Target, alpha-acetolactate decarboxylase from Dothideales: MVSKIPNDIFQFSTASALMAGLAHNGPSCGQLPGYGSHGIGTFGSMNGELLFLDGKPWQMLPSGKVQPADPETSLPFVQVTKFSPEYEVDAPELKKRGLLEMFEKAGPHAGGKNSFVPFVVKGTFKSLYLRIAGPQQHPDQDLAEVAANARKWRLENVKGTMFGIVSPEWMQGVSIGGVHCHFMTEPEQGKDAEGGHVLDFETGDEAELQWAVTGRYHLGFPRDDEWEKLDLTADIAGLNKAEG

Starting minibinder, 75 residues: MKKSKPAPKDPELRKKYFLEGMKKAKEFLEEIAKKKGLKKIKYNLELLAELARINVETFGNVEKFKEAFEKEIKQ

In silico complex, binder last:
Amino acid sequence: MVSKIPNDIFQFSTASALMAGLAHNGPSCGQLPGYGSHGIGTFGSMNGELLFLDGKPWQMLPSGKVQPADPETSLPFVQVTKFSPEYEVDAPELKKRGLLEMFEKAGPHAGGKNSFVPFVVKGTFKSLYLRIAGPQQHPDQDLAEVAANARKWRLENVKGTMFGIVSPEWMQGVSIGGVHCHFMTEPEQGKDAEGGHVLDFETGDEAELQWAVTGRYHLGFPRDDEWEKLDLTADIAGLNKAEG
Amino acid sequence: MKKSKPAPKDPELRKKYFLEGMKKAKEFLEEIAKKKGLKKIKYNLELLAELARINVETFGNVEKFKEAFEKEIKQ
């Protein structure tokens, strides 16, 4: 396998396909190191969320607990990169909205609204608002219902690591537009790690932000009967009619 | 369409000037804090990023950076 170009993003499947029911098959966690070092995704049957850090995949379970991911477990939706930070700054009191505003102000040189920005925030966090959906209780359960009933909770005054990708808003559906990031606490002796999908956050006094900017995005798709049966076509007729 | 701002064509120079600009902005703010007897000047990453972008667009020119910096800290 030829090494991936640093900061290129590889994604398997689409967010829309996952929500339409393709929630079972995909690359295994054992395959992730061949694509990069950092990533985020969803486990089969929505049984937790993936956080891939420094070559090690973590499964963030619906209970809120974090464990090393089983190499054979599938990821029906996953984004991964060989993260090689190009910029870094101390980032105390950084909020999710502030992250987006900073990338907008950086302009095309180190950010921009139409660019893809993999990033890591590591250190202390005053607060995190976390979510974990799932698991899907049976194959017929509506995945929108699973997501809507997600467990949500707050952590305060913790130390840990966040990895995410900022994507342009027009990527919504293919990926997740805006900030998509996952977080886990640093394991401490006598305490289990916690983590999940990040809805909101504020860093503490000792936090560092690292990021890179890329324009290269690689998509892999399923090649099976379930994929071929989906209707993922946008409403082209409605769009054409509105344009005249 | 608005005209694009000037910038080095070499991506590595754009990265270099952006990082340099972040550092310059922090240093200038810390100098102002010391001169005014303040323990810390309030700033945020948006301000630093904007000044860093300007450092790229002025090719690292110190006098143009200082002009932009003074304009931004006034409000």
């Amino acid at each position: 396998m030829v090494s991936k170009i640093p900061n290129d993003i590889f994604q398997f499947s689409t967010a829309s396909a996952l929500m339409a029911g393709l929630a079972h098959n995909g690359p295994s966690c054992g395959q992730l190191p061949g694509y990069g070092s950092h990533g985020i995704g969803t486990f089969g049957s929505m049984n937790g969320e993936l956080l891939f850090l420094d070559g090690k995949p973590w499964q963030m379970l619906p209970s809120g607990k974090v464990q090393p991911a089983d190499p054979e477990t599938s990821l029906p939706f996953v984004q991964v990169t060989k993260f090689s930070p190009e910029y870094e700054v101390d980032a105390p009191e950084l909020k999710k909205r502030g992250l987006l505003e900073m990338f907008e102000k950086a302009g095309p040189h180190a950010g921009g609204k139409n660019s893809f920005v993999p990033f890591v925030v590591k250190g202390t966090f005053k607060s995190l608002y976390l979510r974990i959906a799932g698991p899907q209780q049976h194959p017929d359960q509506d995945l929108a219902e699973v997501a809507a009933n997600a467990r949500k909770w707050r952590l305060e005054n913790v130390k840990g690591t966040m990895f995410g990708i900022v994507s342009p808003e027009w990527m919504q559906g293919v990926s997740i537009g805006g900030v998509h990031c996952h977080f886990m606490t640093e394991p401490e002796q006598g305490k289990d790690a916690e983590g999940g999908h990040v809805l909101d956050f504020e860093t503490g006094d000792e936090a560092e932000l690292q990021w890179a900017v890329t324009g290269r995005y690689h998509l892999g798709f399923p090649r099976d009967d379930e994929w071929e049966k989906l209707d993922l076509t946008a409403d082209i007729a409605g769009l054409n009619k509105a344009e005249g | 369409m608005k005209k694009s701002k000037p910038a080095p064509k070499d991506p590595e120079l754009r990265k270099k000037y952006f990082l340099e600009g972040m550092k310059k902005a922090k240093e200038f703010l810390e100098e102002i804090a010391k001169k005014k007897g303040l323990k810390k000047i309030k700033y945020n990453l948006e301000l630093l990023a904007e000044l860093a972008r300007i450092n790229v667009e002025t090719f690292g020119n110190v006098e143009k950076f200082k002009e932009a910096f003074e304009k931004e800290i006034k409000q």

The target site ran from a strand carrying E86, Y87, V89 and D90, through a loop, to a helix carrying E101, M102, K105 and A106 and the following loop around H109. Binder helix 1 lay against the strand and reached toward H109, while helix 2 covered the target helix. Below, residues numbered up to 75 belong to the binder, and all higher numbers to the target.

All structures and outcomes were computed, with each mutation judged from a predicted complex rather than measured. Each round modified the best design so far, called the reference.

## Round 1: A7V

A7V ranked far worse than the starting design. A7, in a binder loop, had only grazed target H109. Valine added a branched side chain, and the variant could not be placed reliably on the target. So slight a contact did not explain so large a loss.

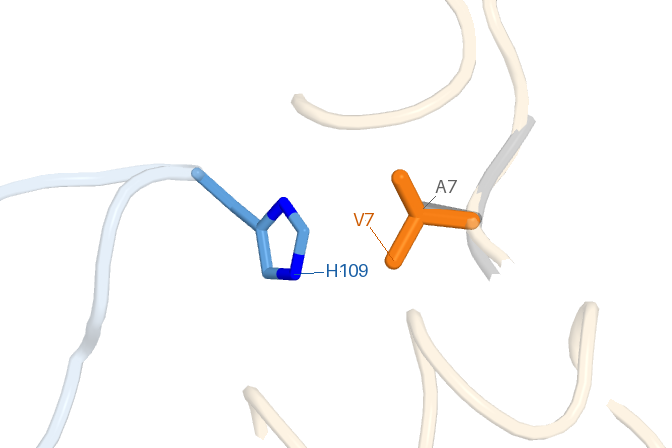
A7V near target H109, overlaid on the reference pose, with the old side chain gray, the new one orange and target residues blue. Only one of the repeated predictions is pictured each time, with dashes for its possible hydrogen bonds; only those that persist from model to model count as bonds in the text.

## Round 2: V56Q

V56Q was predicted to destabilize the complex greatly. V56 on helix 2 had rested against target H109, and glutamine left no dependable binding pose. A compact, nonpolar side chain may have suited the histidine ring better than a longer, polar one.

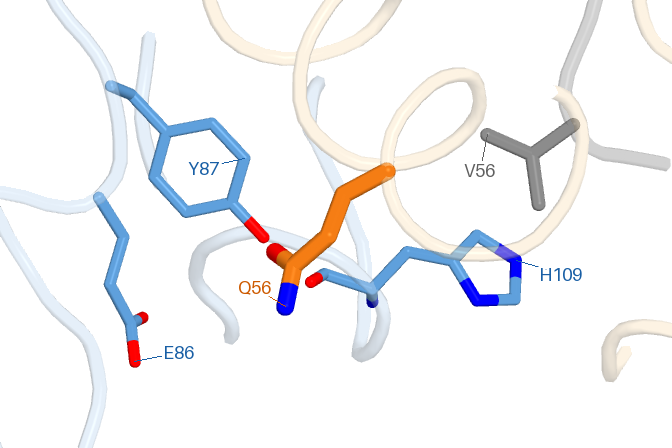
V56Q on the reference pose, with target E86, Y87 and H109.

## Round 3: L19H+R53H

L19H+R53H came out far behind in the prediction. L19 on helix 1 had contacted target Y87, and R53 on helix 2 had leaned on A106. With histidine rings at both positions, the binder's placement became uncertain, and neither mutation could be blamed alone.

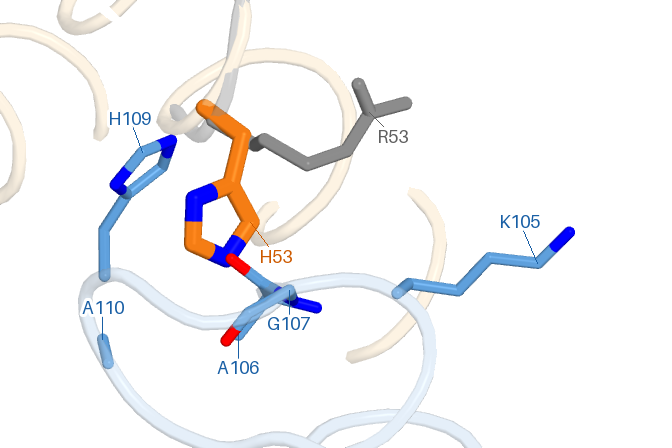
R53H on the reference pose, with target K105, A106, G107 and H109.

## Round 4: R53F

R53F also ranked far worse. A flexible, charged side chain beside target A106 became a rigid hydrophobic ring, and no reliable pose emerged. The end of the target helix may have accommodated the slender arginine more easily.

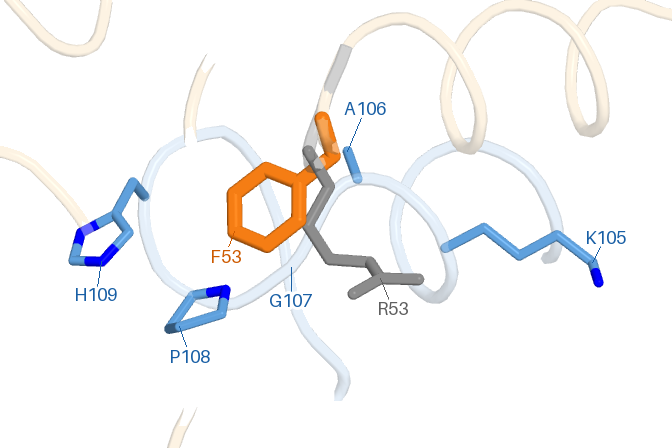
R53F beside target residues K105 through H109.

## Round 5: R14Y+F65L

R14Y+F65L was predicted to strengthen binding and became the reference. On helix 1, R14 had contacted target H109. Y14 lay against G107, P108 and H109 and formed a hydrogen bond to the A106 backbone. Binder P11 also gained contact with H109, while A49 drew away from K105 and A106, and R53 from A106.

Tyrosine can cover a loop with its ring while its hydroxyl reaches a backbone group. That made it the likelier contributor, since position 65 on helix 3 had no consistent target contact before or after, but the mutations were not tested separately.

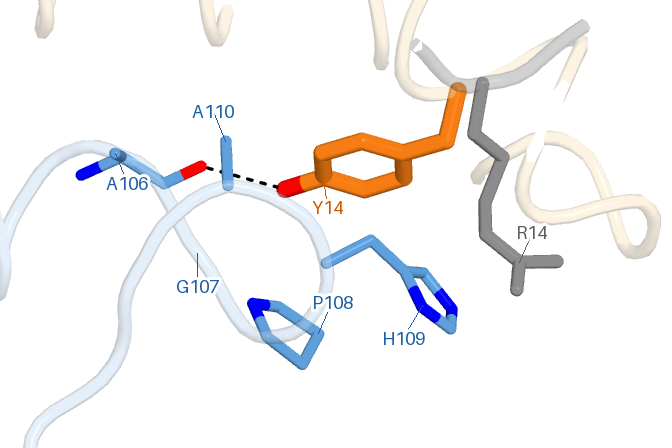
R14Y beside target residues A106 through A110.

## Round 6: K40Y+R53Y

With K40Y+R53Y, predicted binding weakened sharply. Loop residue K40 had only brushed target E93 and D205, as R53 now did the stretch from K105 to P108. Replacing both positive charges with rings left the pose unresolved. The result echoed R53F, although either mutation could have been responsible.

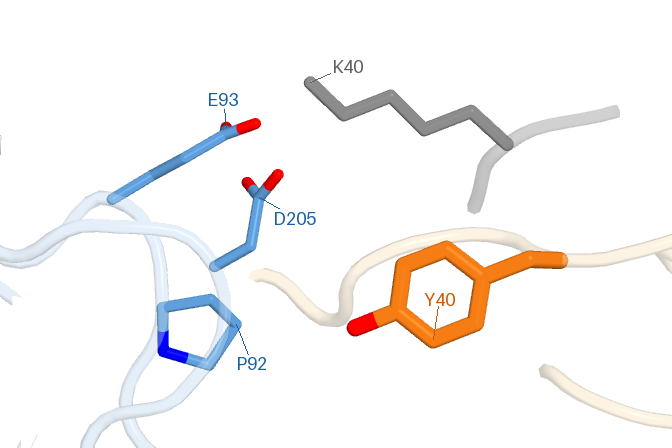
K40Y on the reference pose, with target P92, E93 and D205.

## Round 7: Y14Q+R53A

Y14Q+R53A ranked much worse. Q14 merely skimmed target H109, without the tyrosine's hydrogen bond or broad loop contact, and A53 was as marginal as the arginine had been. The contact between P11 and H109 disappeared, as did the salt bridge from binder E50 to target K105. Losing the ring plausibly mattered, but R53A may have contributed.

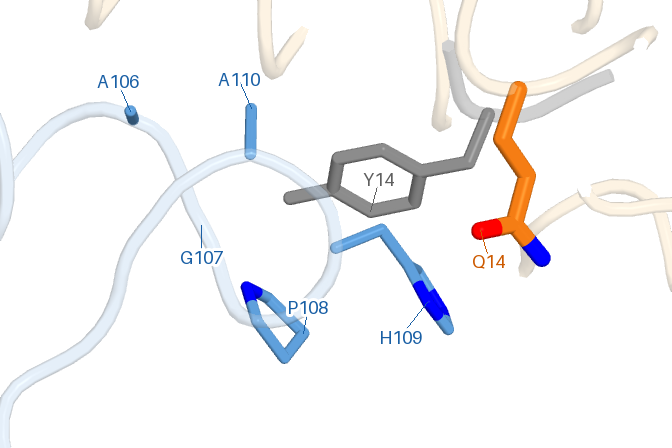
Y14Q beside target residues A106 through A110.

## Round 8: M22W+K42Y

The prediction put M22W+K42Y far behind. M22 on helix 1 had lightly touched target V89, and loop residue K42 had formed a salt bridge with E93. The variant had no trustworthy pose. Crowding by tryptophan, loss of the charge pair, or both could have been the cause.

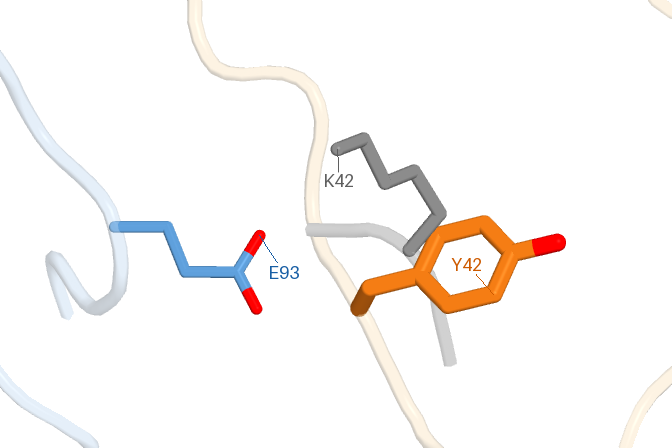
K42Y on the reference pose, with target E93.

## Round 9: M1R+Y43W

M1R+Y43W ranked about level with the reference and was not kept. Position 1 had no lasting target contact in either form. Loop residue Y43 had rested on target P92, whereas W43 only grazed D90. Elsewhere, binder K15 gained a salt bridge with E86 and contact with H109, perhaps offsetting that loss.

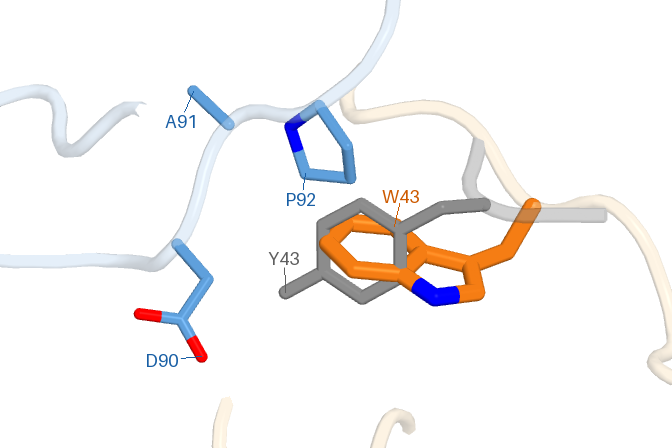
Y43W with target D90, A91 and P92.

## Round 10: K40R

K40R was predicted to destabilize the complex severely. Lysine had scarcely reached target E93 and D205, and arginine preserved its charge, yet the binder could no longer be placed with confidence. The contacts offered no explanation.

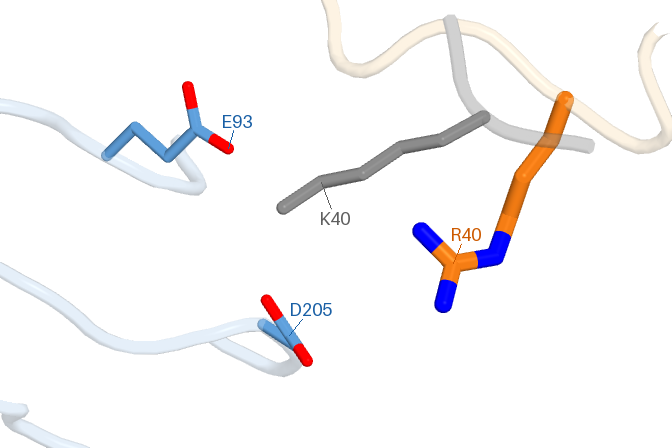
K40R on the reference pose, with target E93 and D205.

## Round 11: L19R

L19R came out ahead in the prediction and joined R14Y+F65L in the reference. Arginine kept leucine's contact with target Y87 and added a hydrogen bond to the E86 backbone. Its hydrocarbon stem probably stood in for leucine while its polar tip reached the strand.

Binder K15 gained a salt bridge with E86 and contact with H109, and R53 returned to A106, although E50 lost its salt bridge with K105. One mutation had thus shifted contacts on both helices.

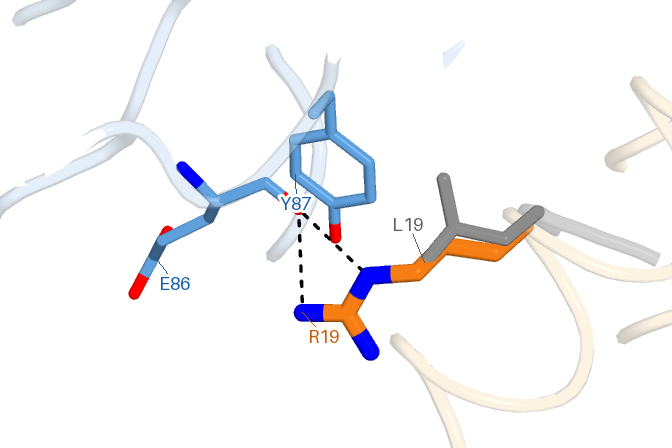
L19R with target E86 and Y87.

## Round 12: Y14K+L45F

Y14K+L45F ranked far worse than the new reference, with no reliable pose. Lysine removed the ring that had covered target G107 through H109. L45 on helix 2 had nestled among V89, A91, L94 and M102, a hydrophobic patch where phenylalanine may have been too bulky. The two effects could not be separated.

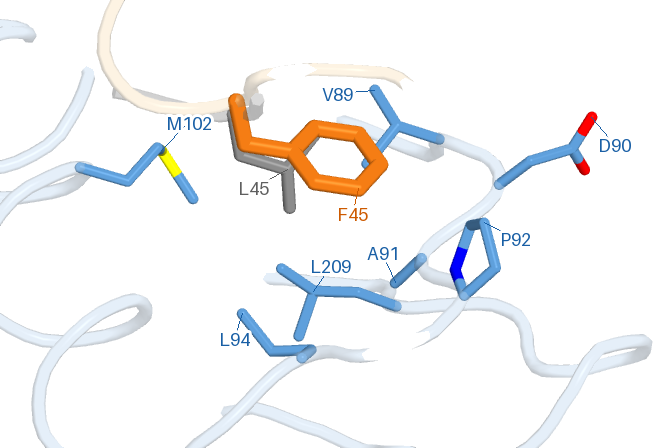
L45F on the reference pose, with target residues including V89, A91, L94 and M102.

## Round 13: E46R

E46R left predicted binding essentially unchanged and was not carried forward. E46 on helix 2 had touched target K105 and the like-charged E101. Arginine kept both contacts, and binder E50 gained one with K105. Reversing the charge may simply have traded repulsion from E101 for repulsion from K105.

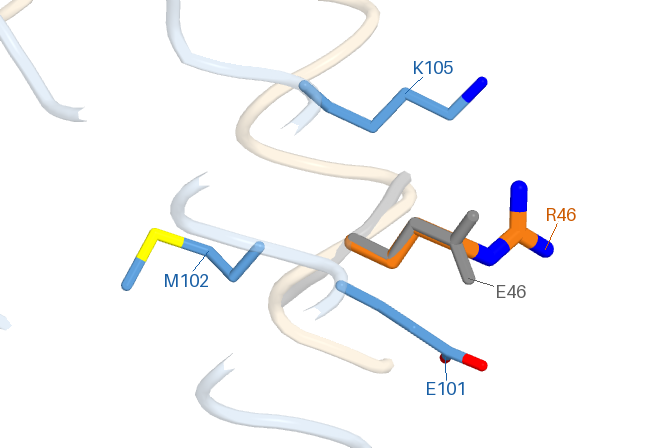
E46R with target E101, M102 and K105.

## Round 14: Y43D

Y43D was predicted to weaken binding greatly. In this reference, Y43 lay against target D90, and with aspartate the pose became uncertain. Placing one acid beside another probably caused repulsion, and the earlier tolerance of tryptophan suggested that a large ring was also useful here.

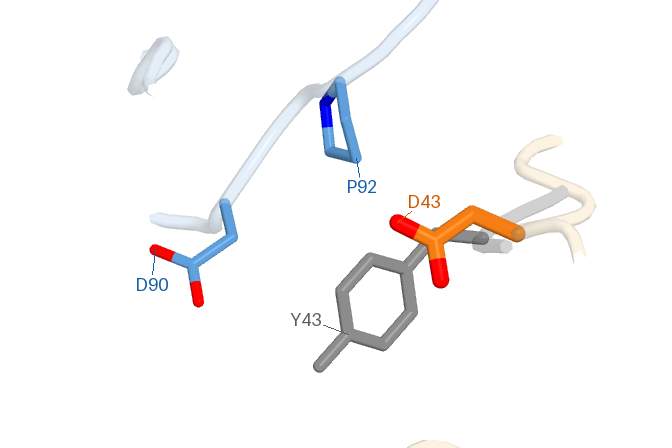
Y43D on the reference pose, with target D90 and P92.

## Round 15: Y14F+R19K

Y14F+R19K fell far behind in the prediction and gave no dependable pose. Phenylalanine lacks tyrosine's hydroxyl, and lysine is shorter than arginine, with fewer hydrogen bond donors. The hydrogen bonds to the target backbone at A106 and E86 may both have suffered, but neither mutation was tried alone.

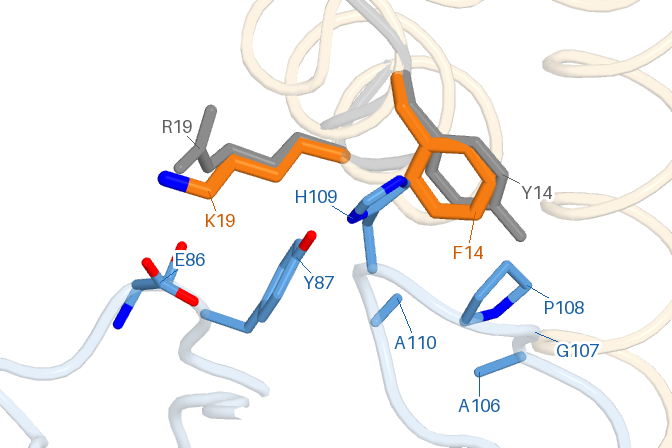
Y14F+R19K on the reference pose, with target E86, Y87 and A106 through A110.

## Round 16: P11N

P11N ranked worse, so the reference stood. On helix 1, asparagine kept proline's contact with target H109 and added a hydrogen bond to it, while M22 settled against V89. However, Y14 lost contact with G107 and P108, and K15 with H109. The new bond apparently did not repay the loosened packing nearby.

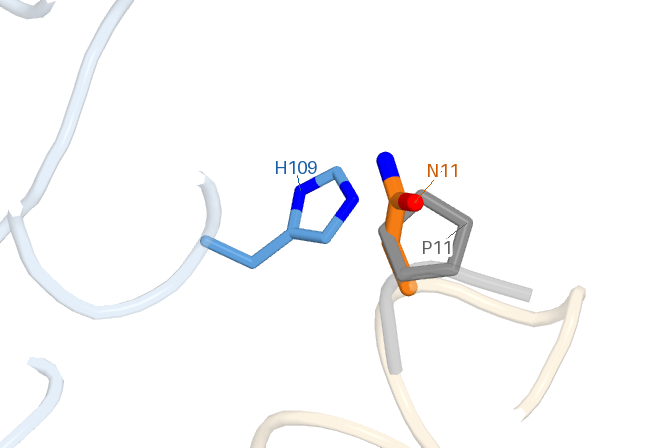
P11N with target H109.

## The resulting design

The best design carried R14Y+L19R+F65L. It ranked far better than the start, and its interface was predicted with confidence.

Final sequence: MKKSKPAPKDPELYKKYFREGMKKAKEFLEEIAKKKGLKKIKYNLELLAELARINVETFGNVEKLKEAFEKEIKQ

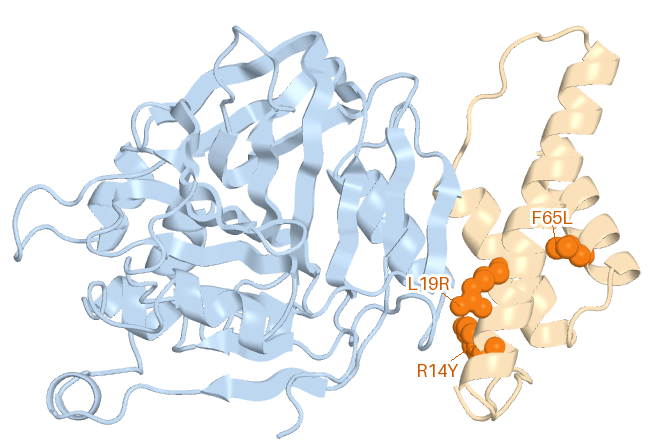
The final complex, with the target pale blue, the binder pale orange and the side chains of R14Y+L19R+F65L as orange spheres.

For this target, the predictions favored side chains that combined packing with a hydrogen bond to the backbone: tyrosine at binder position 14, across A106 through H109, and arginine at 19, along E86 and Y87. Nonpolar contacts came from P11 on H109, F18 against Y87, A106 and A110, L45 in the patch around V89 and M102, and A49 on M102. Binder lysines 15, 26 and 42 paired with target E86, D90 and E93, respectively.

The predictions also favored keeping a ring at 43, arginine at 53 and valine at 56. They argued against an acid at 43, an aromatic at 53, asparagine at 11 and, for unclear reasons, A7V and K40R. Reversing the charge at 46, between oppositely charged target residues, offered no advantage.